The target, a polymerase beta nucleotidyltransferase domain-containing protein from Campylobacterota: MKKKLIEILGADDNVQFAYLFGSYADDSFTEKSDVDIAVYLYDHSFDAKISLHHTLEKALYKDVDMVCLNEVKNIYLLENILNNGILMKDHEDRDFFEVKKQHEIIDFKNFKRYIDAA

The starting antibody Fv: VH: QVQLVQSGAEVKKPGASVKVSCKASGYTFTSHTLHWVRQAPGQGLEWMGRIMPDEGLTKYAPRLQDRVTMTRDTSTSTVYMELSSLRSEDTAVYYCARIRVPPGPTLAYWGQGTTVTVSS VL: DVVMTQSPLSLPVTLGQPASISCKSSQSLLKSNGKTSLNWFQQRPGQSPRRLIYEISNRFSGVPDRFSGSGSGTDFTLKISRVEAEDVGVYYCMQNYGSPYTFGQGTRLEIK

The site centred on the target segment from Tyr40 to His44, flanked by Ala11 to Asn14, Asn70, and a largely helical stretch from Glu92 to Lys101. Binder residues are marked HC (heavy chain) or LC (light chain), unmarked residues are the target's, and numbering is sequential along each chain. All structures and binding outcomes were computed, and none was measured.

The first mutant changed HC threonine 58 to histidine, at a CDR-H2 position that only grazed Asp93. Predicted binding fell far below that of the starting design, which remained the template, the best design so far. No reliable pose emerged, and the threonine's scant contact did not explain the loss.

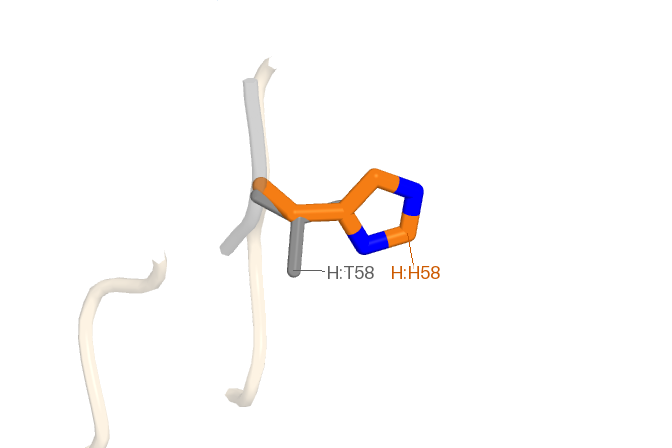
HC threonine 58 (gray) to histidine (orange), overlaid on the template's pose, with no target residue (blue in other close-ups) near enough to draw. These views use one predicted model apiece and draw its polar contacts as dashes; a bond that most other predictions lack is treated as absent in the text.

In CDR-H1, HC histidine 32 to leucine replaced a ring that lay against Asp43 and hydrogen-bonded to it. The substitution produced a large loss in predicted binding. The mutant could not be placed with confidence; a branched hydrocarbon was probably a poor neighbour for the carboxylate.

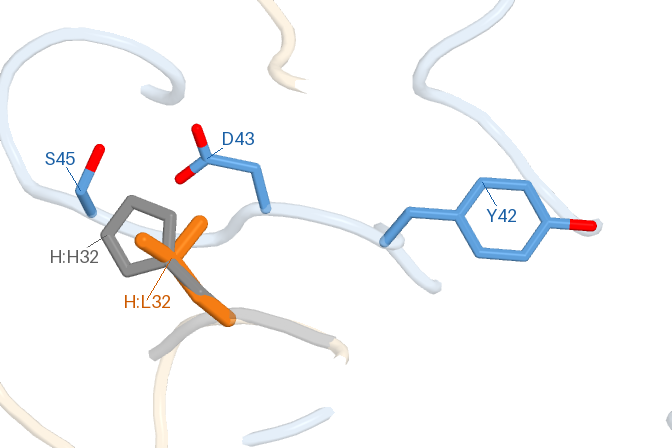
HC histidine 32 to leucine, overlaid on the template's pose, with target Tyr42, Asp43 and Ser45.

Next came HC threonine 33 to methionine. This CDR-H1 threonine made two hydrogen bonds to the backbone of Tyr42, one through its own main chain. The mutant was predicted to bind more loosely than the template. Its pose was uncertain, but a longer side chain without a hydroxyl may have disturbed that close pairing.

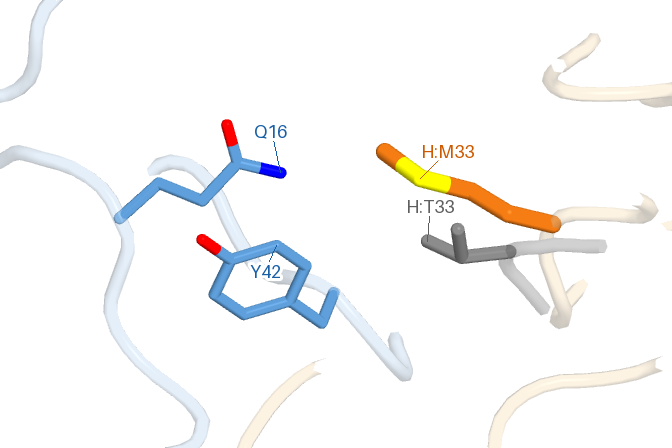
HC threonine 33 to methionine, with target Gln16 and Tyr42.

HC methionine 52 to phenylalanine altered a CDR-H2 residue resting on Tyr40 and Tyr42. The prediction was a steep regression from the template. No dependable pose was found, and the rigid ring was perhaps too broad for the space beside the two tyrosines.

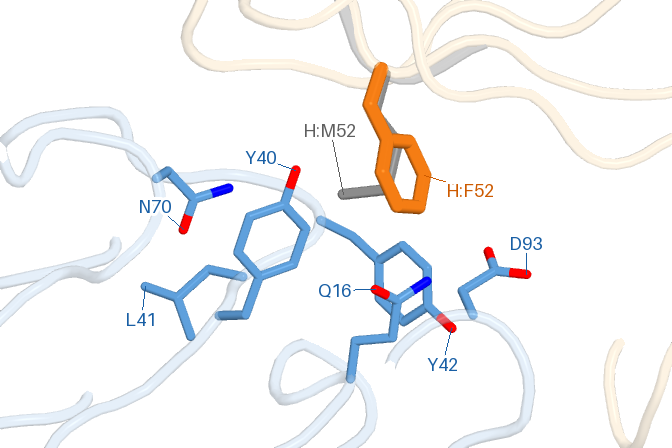
HC methionine 52 to phenylalanine, overlaid on the template's pose, with target residues including Gln16, Tyr40 and Tyr42.

HC histidine 32 to glutamine put an amide in place of the ring that contacted Asp43. It produced a large drop in computed binding and left the pose unresolved. Taken with the leucine result, this suggested that the flat imidazole supplied a fit that neither bulk nor polarity alone could replace.

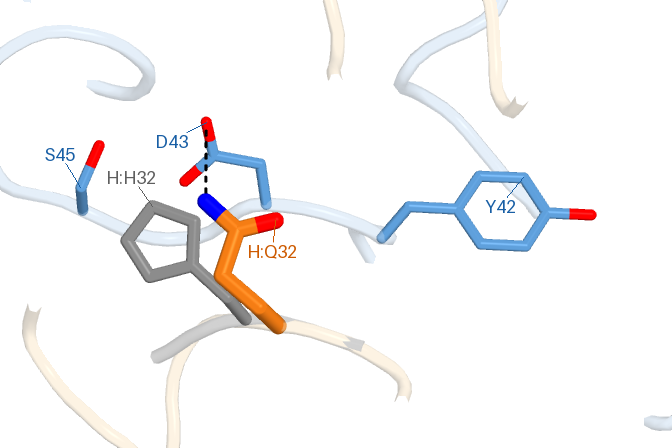
HC histidine 32 to glutamine, with target Tyr42, Asp43 and Ser45.

HC leucine 57 to phenylalanine was evaluated in CDR-H2, where the leucine touched Tyr40 and Phe96. The mutant was predicted to bind far more tightly and became the template. The ring kept both contacts and added Asp93 and Phe97, probably filling an aromatic patch more completely. Nearby, HC Glu55 left Phe97, moved away from the like charge of Glu104, and traded a backbone hydrogen bond to Lys100 for packing against it.

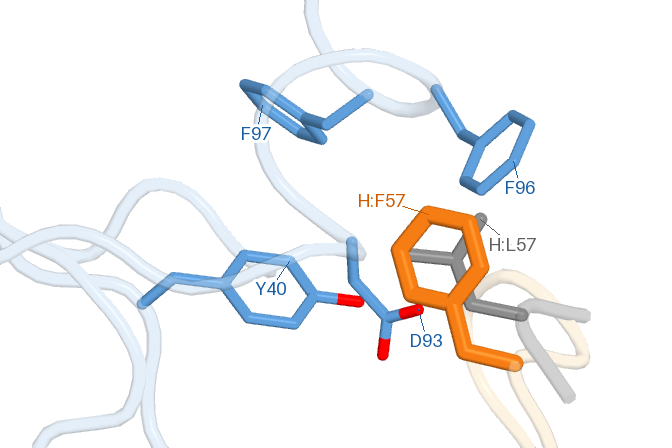
HC leucine 57 to phenylalanine, with target Tyr40, Asp93, Phe96 and Phe97.

HC lysine 59 to tyrosine exchanged a CDR-H2 residue that formed a salt bridge with Glu92. Modelled binding regressed from the template. The tyrosine only brushed Asp93 and Phe96, apparently too little to repay the lost charge pair.

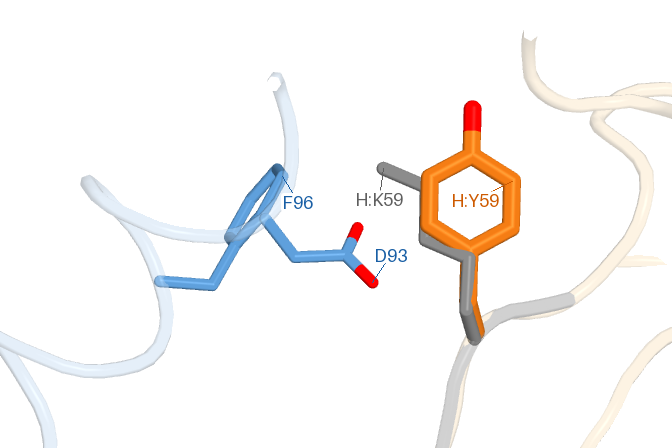
HC lysine 59 to tyrosine, the template overlaid on the mutant's pose, with target Asp93 and Phe96.

HC serine 31 to arginine was introduced in CDR-H1, where the serine lay against His44 and shared a main-chain hydrogen bond with it. A large loss of binding was predicted. No trustworthy pose resulted, though so close a backbone approach plausibly left little room for arginine.

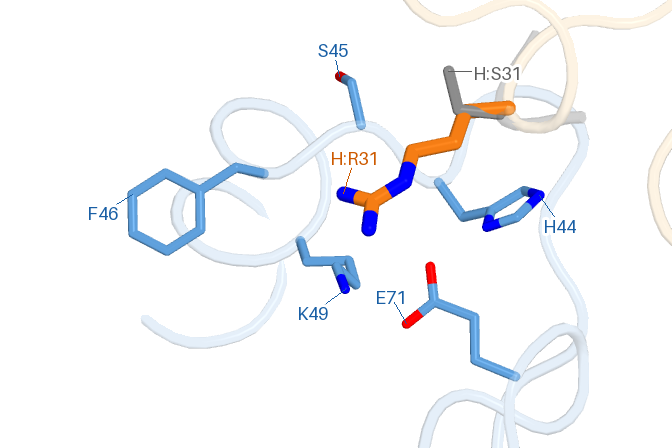
HC serine 31 to arginine, with target His44, Ser45, Phe46, Lys49 and Glu71.

In CDR-H3, HC arginine 100 to glutamate reversed the charge of a residue that scarcely reached Asp43. The mutant was a tighter binder in the prediction and became the template. Glutamate made equally little contact, so direct interactions did not explain the gain. Elsewhere, HC Asp54 settled against His44 and Asn70 while losing its hydrogen bond to Tyr40, and HC Ile99 eased away from Tyr42.

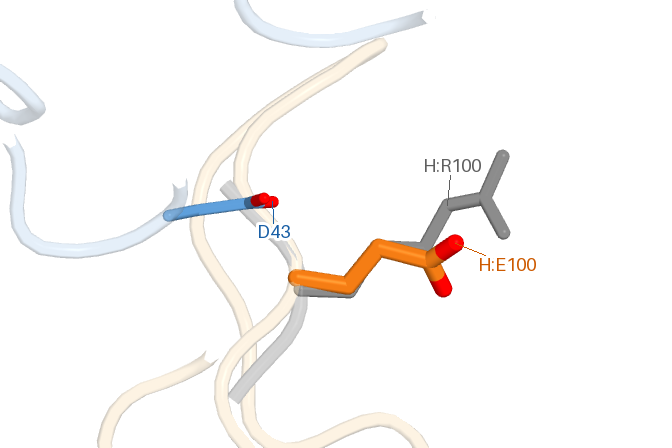
HC arginine 100 to glutamate, with target Asp43.

HC arginine 50 to tryptophan changed a CDR-H2 residue that had paired with Asp93 in the starting design but now only skirted it, along with Gln16, Tyr42 and His91. The computed result was a severe regression. Tryptophan hardly met Asp93, the binder shifted, and HC Thr33 lost both hydrogen bonds to Tyr42. The bulky indole may have pushed the interface out of register.

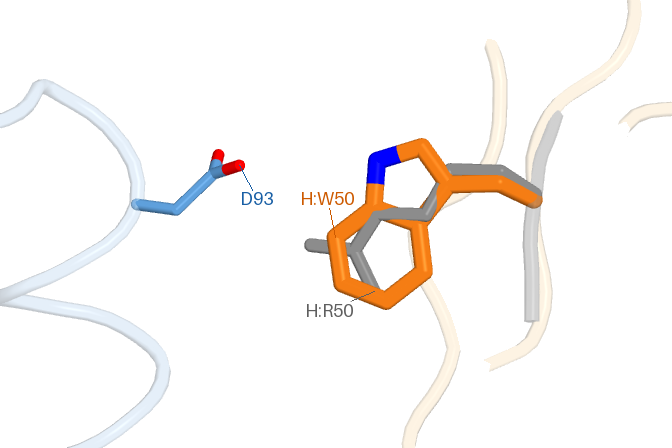
HC arginine 50 to tryptophan, the template overlaid on the mutant's pose, with target Asp93.

HC threonine 33 to proline replaced the residue doubly hydrogen-bonded to the Tyr42 backbone. It produced a large loss in predicted binding. Proline rested against Tyr42 but, having neither an amide hydrogen nor a hydroxyl, made neither bond. Methionine retained the amide hydrogen, which may explain its smaller penalty.

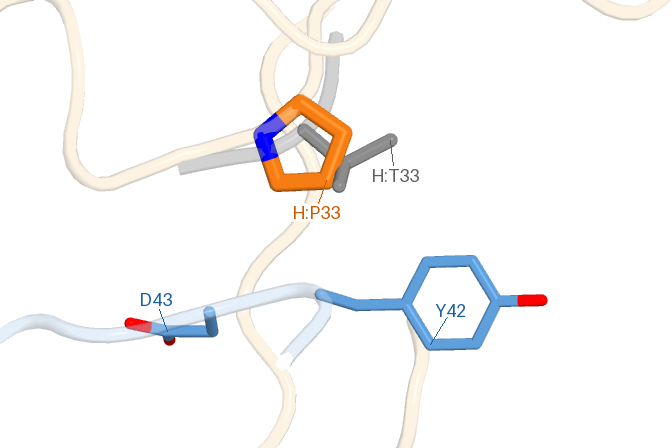
HC threonine 33 to proline, with target Tyr42 and Asp43.

HC isoleucine 99 to phenylalanine was tested in CDR-H3, where the isoleucine made only glancing contact with Tyr42 and Asp43. The mutant was predicted to bind more tightly and became the template. Its ring packed against Tyr42, probably closing a gap that isoleucine could not span. LC Lys31 also gained contact with Ala11. HC His32 lost its hydrogen bond to Asp43 but stayed against it, consistent with shape mattering most there.

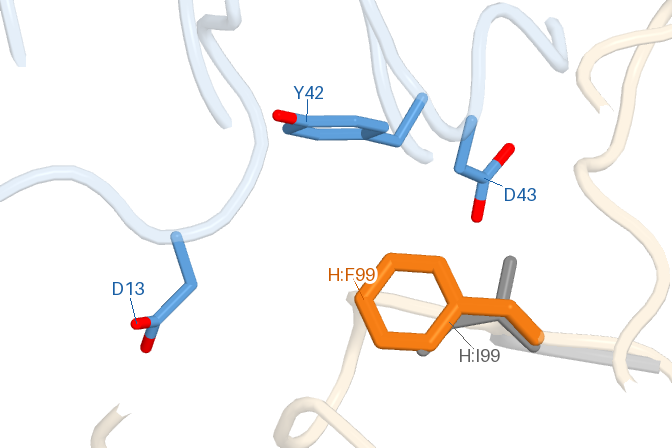
HC isoleucine 99 to phenylalanine, with target Asp13, Tyr42 and Asp43.

LC asparagine 33 to serine shortened a CDR-L1 residue that touched Ala11 and hydrogen-bonded to its backbone. Predicted binding was about unchanged, and the template was kept. Serine barely reached Ala11, and LC Lys31 lost its packing there too, suggesting that this edge of the site contributed little.

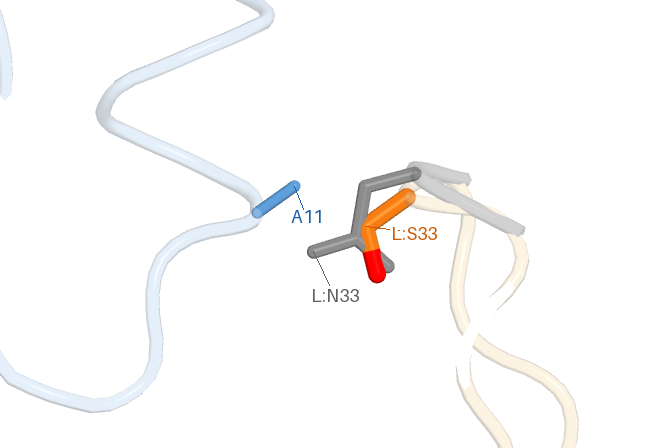
LC asparagine 33 to serine, with target Ala11.

HC methionine 52 to isoleucine was introduced where the methionine now lay against Gln16, Tyr40 and Tyr42. It produced essentially no net change in modelled binding and was not carried forward. Isoleucine kept both tyrosine contacts but not Gln16, while HC Glu55 gained a hydrogen bond to Tyr40. A medium-sized aliphatic residue seemed to fit where phenylalanine had not.

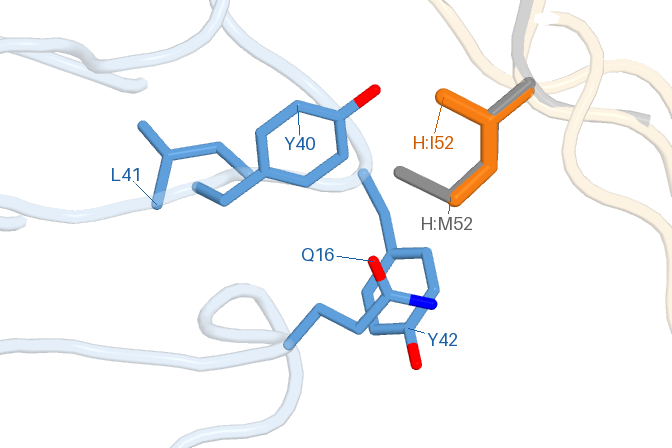
HC methionine 52 to isoleucine, with target Gln16, Tyr40, Leu41 and Tyr42.

LC lysine 31 to glutamine neutralized a CDR-L1 residue that touched Ala11 and Asp13, hydrogen-bonding to the backbone of the first and forming a salt bridge with the second. The mutant was predicted to bind about as tightly as the template, which was retained. Glutamine made only a hydrogen bond to Asp13, apparently enough at a margin where water could screen a charge pair.

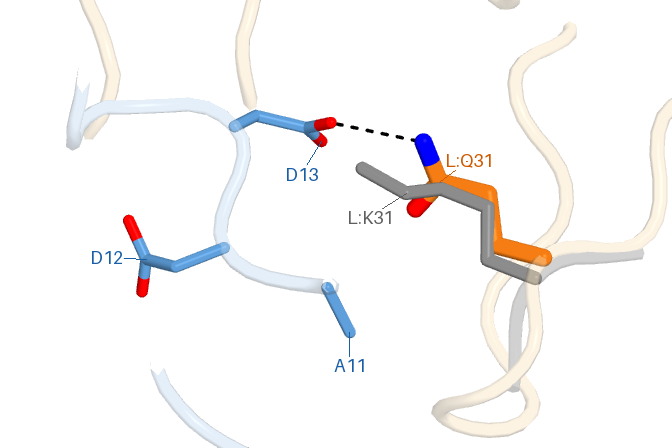
LC lysine 31 to glutamine, with target Ala11, Asp12 and Asp13.

HC aspartate 54 to arginine replaced a CDR-H2 residue that nestled against His44 and Asn70 and hydrogen-bonded to both. The prediction was a regression from the template. Arginine touched Asn70 and bonded to its backbone, but lost His44 and approached Lys73. The missing bond and the repulsion between positive charges probably both contributed.

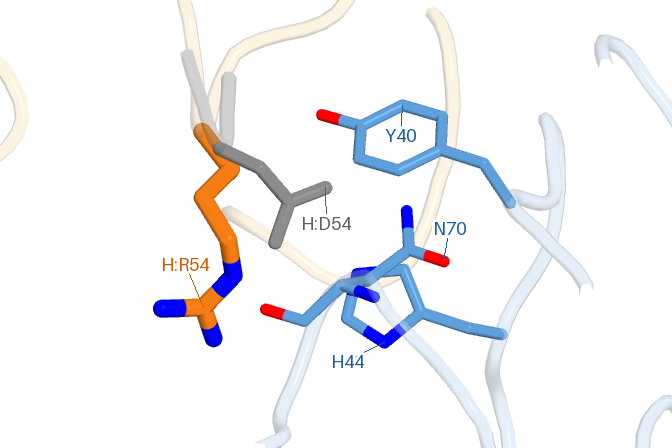
HC aspartate 54 to arginine, with target Tyr40, His44 and Asn70.

The best design carried three substitutions: HC leucine 57 to phenylalanine, HC arginine 100 to glutamate and HC isoleucine 99 to phenylalanine. It was predicted to bind far better than the starting design, with a confidently modelled interface.

Its sequence: VH: QVQLVQSGAEVKKPGASVKVSCKASGYTFTSHTLHWVRQAPGQGLEWMGRIMPDEGFTKYAPRLQDRVTMTRDTSTSTVYMELSSLRSEDTAVYYCARFEVPPGPTLAYWGQGTTVTVSS VL: DVVMTQSPLSLPVTLGQPASISCKSSQSLLKSNGKTSLNWFQQRPGQSPRRLIYEISNRFSGVPDRFSGSGSGTDFTLKISRVEAEDVGVYYCMQNYGSPYTFGQGTRLEIK

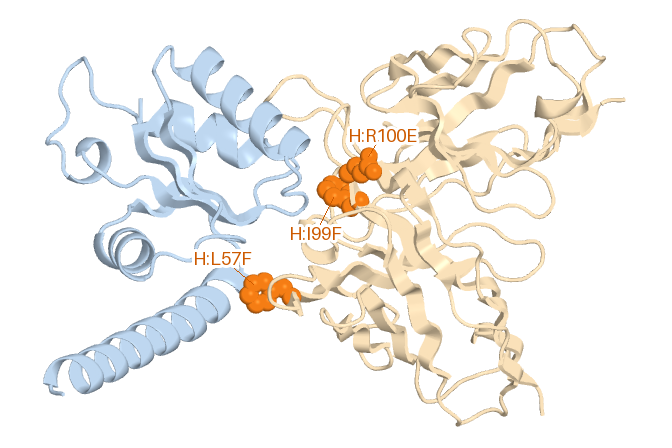
The final complex, with the target pale blue, the binder pale orange, and the side chains that differ from the start as orange spheres.

Against this target, the predictions favored a heavy chain that paired with the backbone of Tyr42 and His44 and set aromatic rings against aromatic surfaces: HC Phe57 on Tyr40, Phe96 and Phe97, and HC Phe99 on Tyr42. They preferred small polar residues at HC 31 and 33, histidine at HC 32, and a medium aliphatic side chain at HC 52. They also favored HC Asp54 beside His44 and Asn70, HC Lys59 opposite Glu92 and, for unclear reasons, glutamate over arginine at HC 100. LC 31 and 33 each tolerated a smaller, neutral polar residue. The changes to avoid were bulkier or more rigid side chains at HC 31, 33, 50, 52 and 58, replacement of HC His32, and loss or reversal of the charges at HC 54 and 59.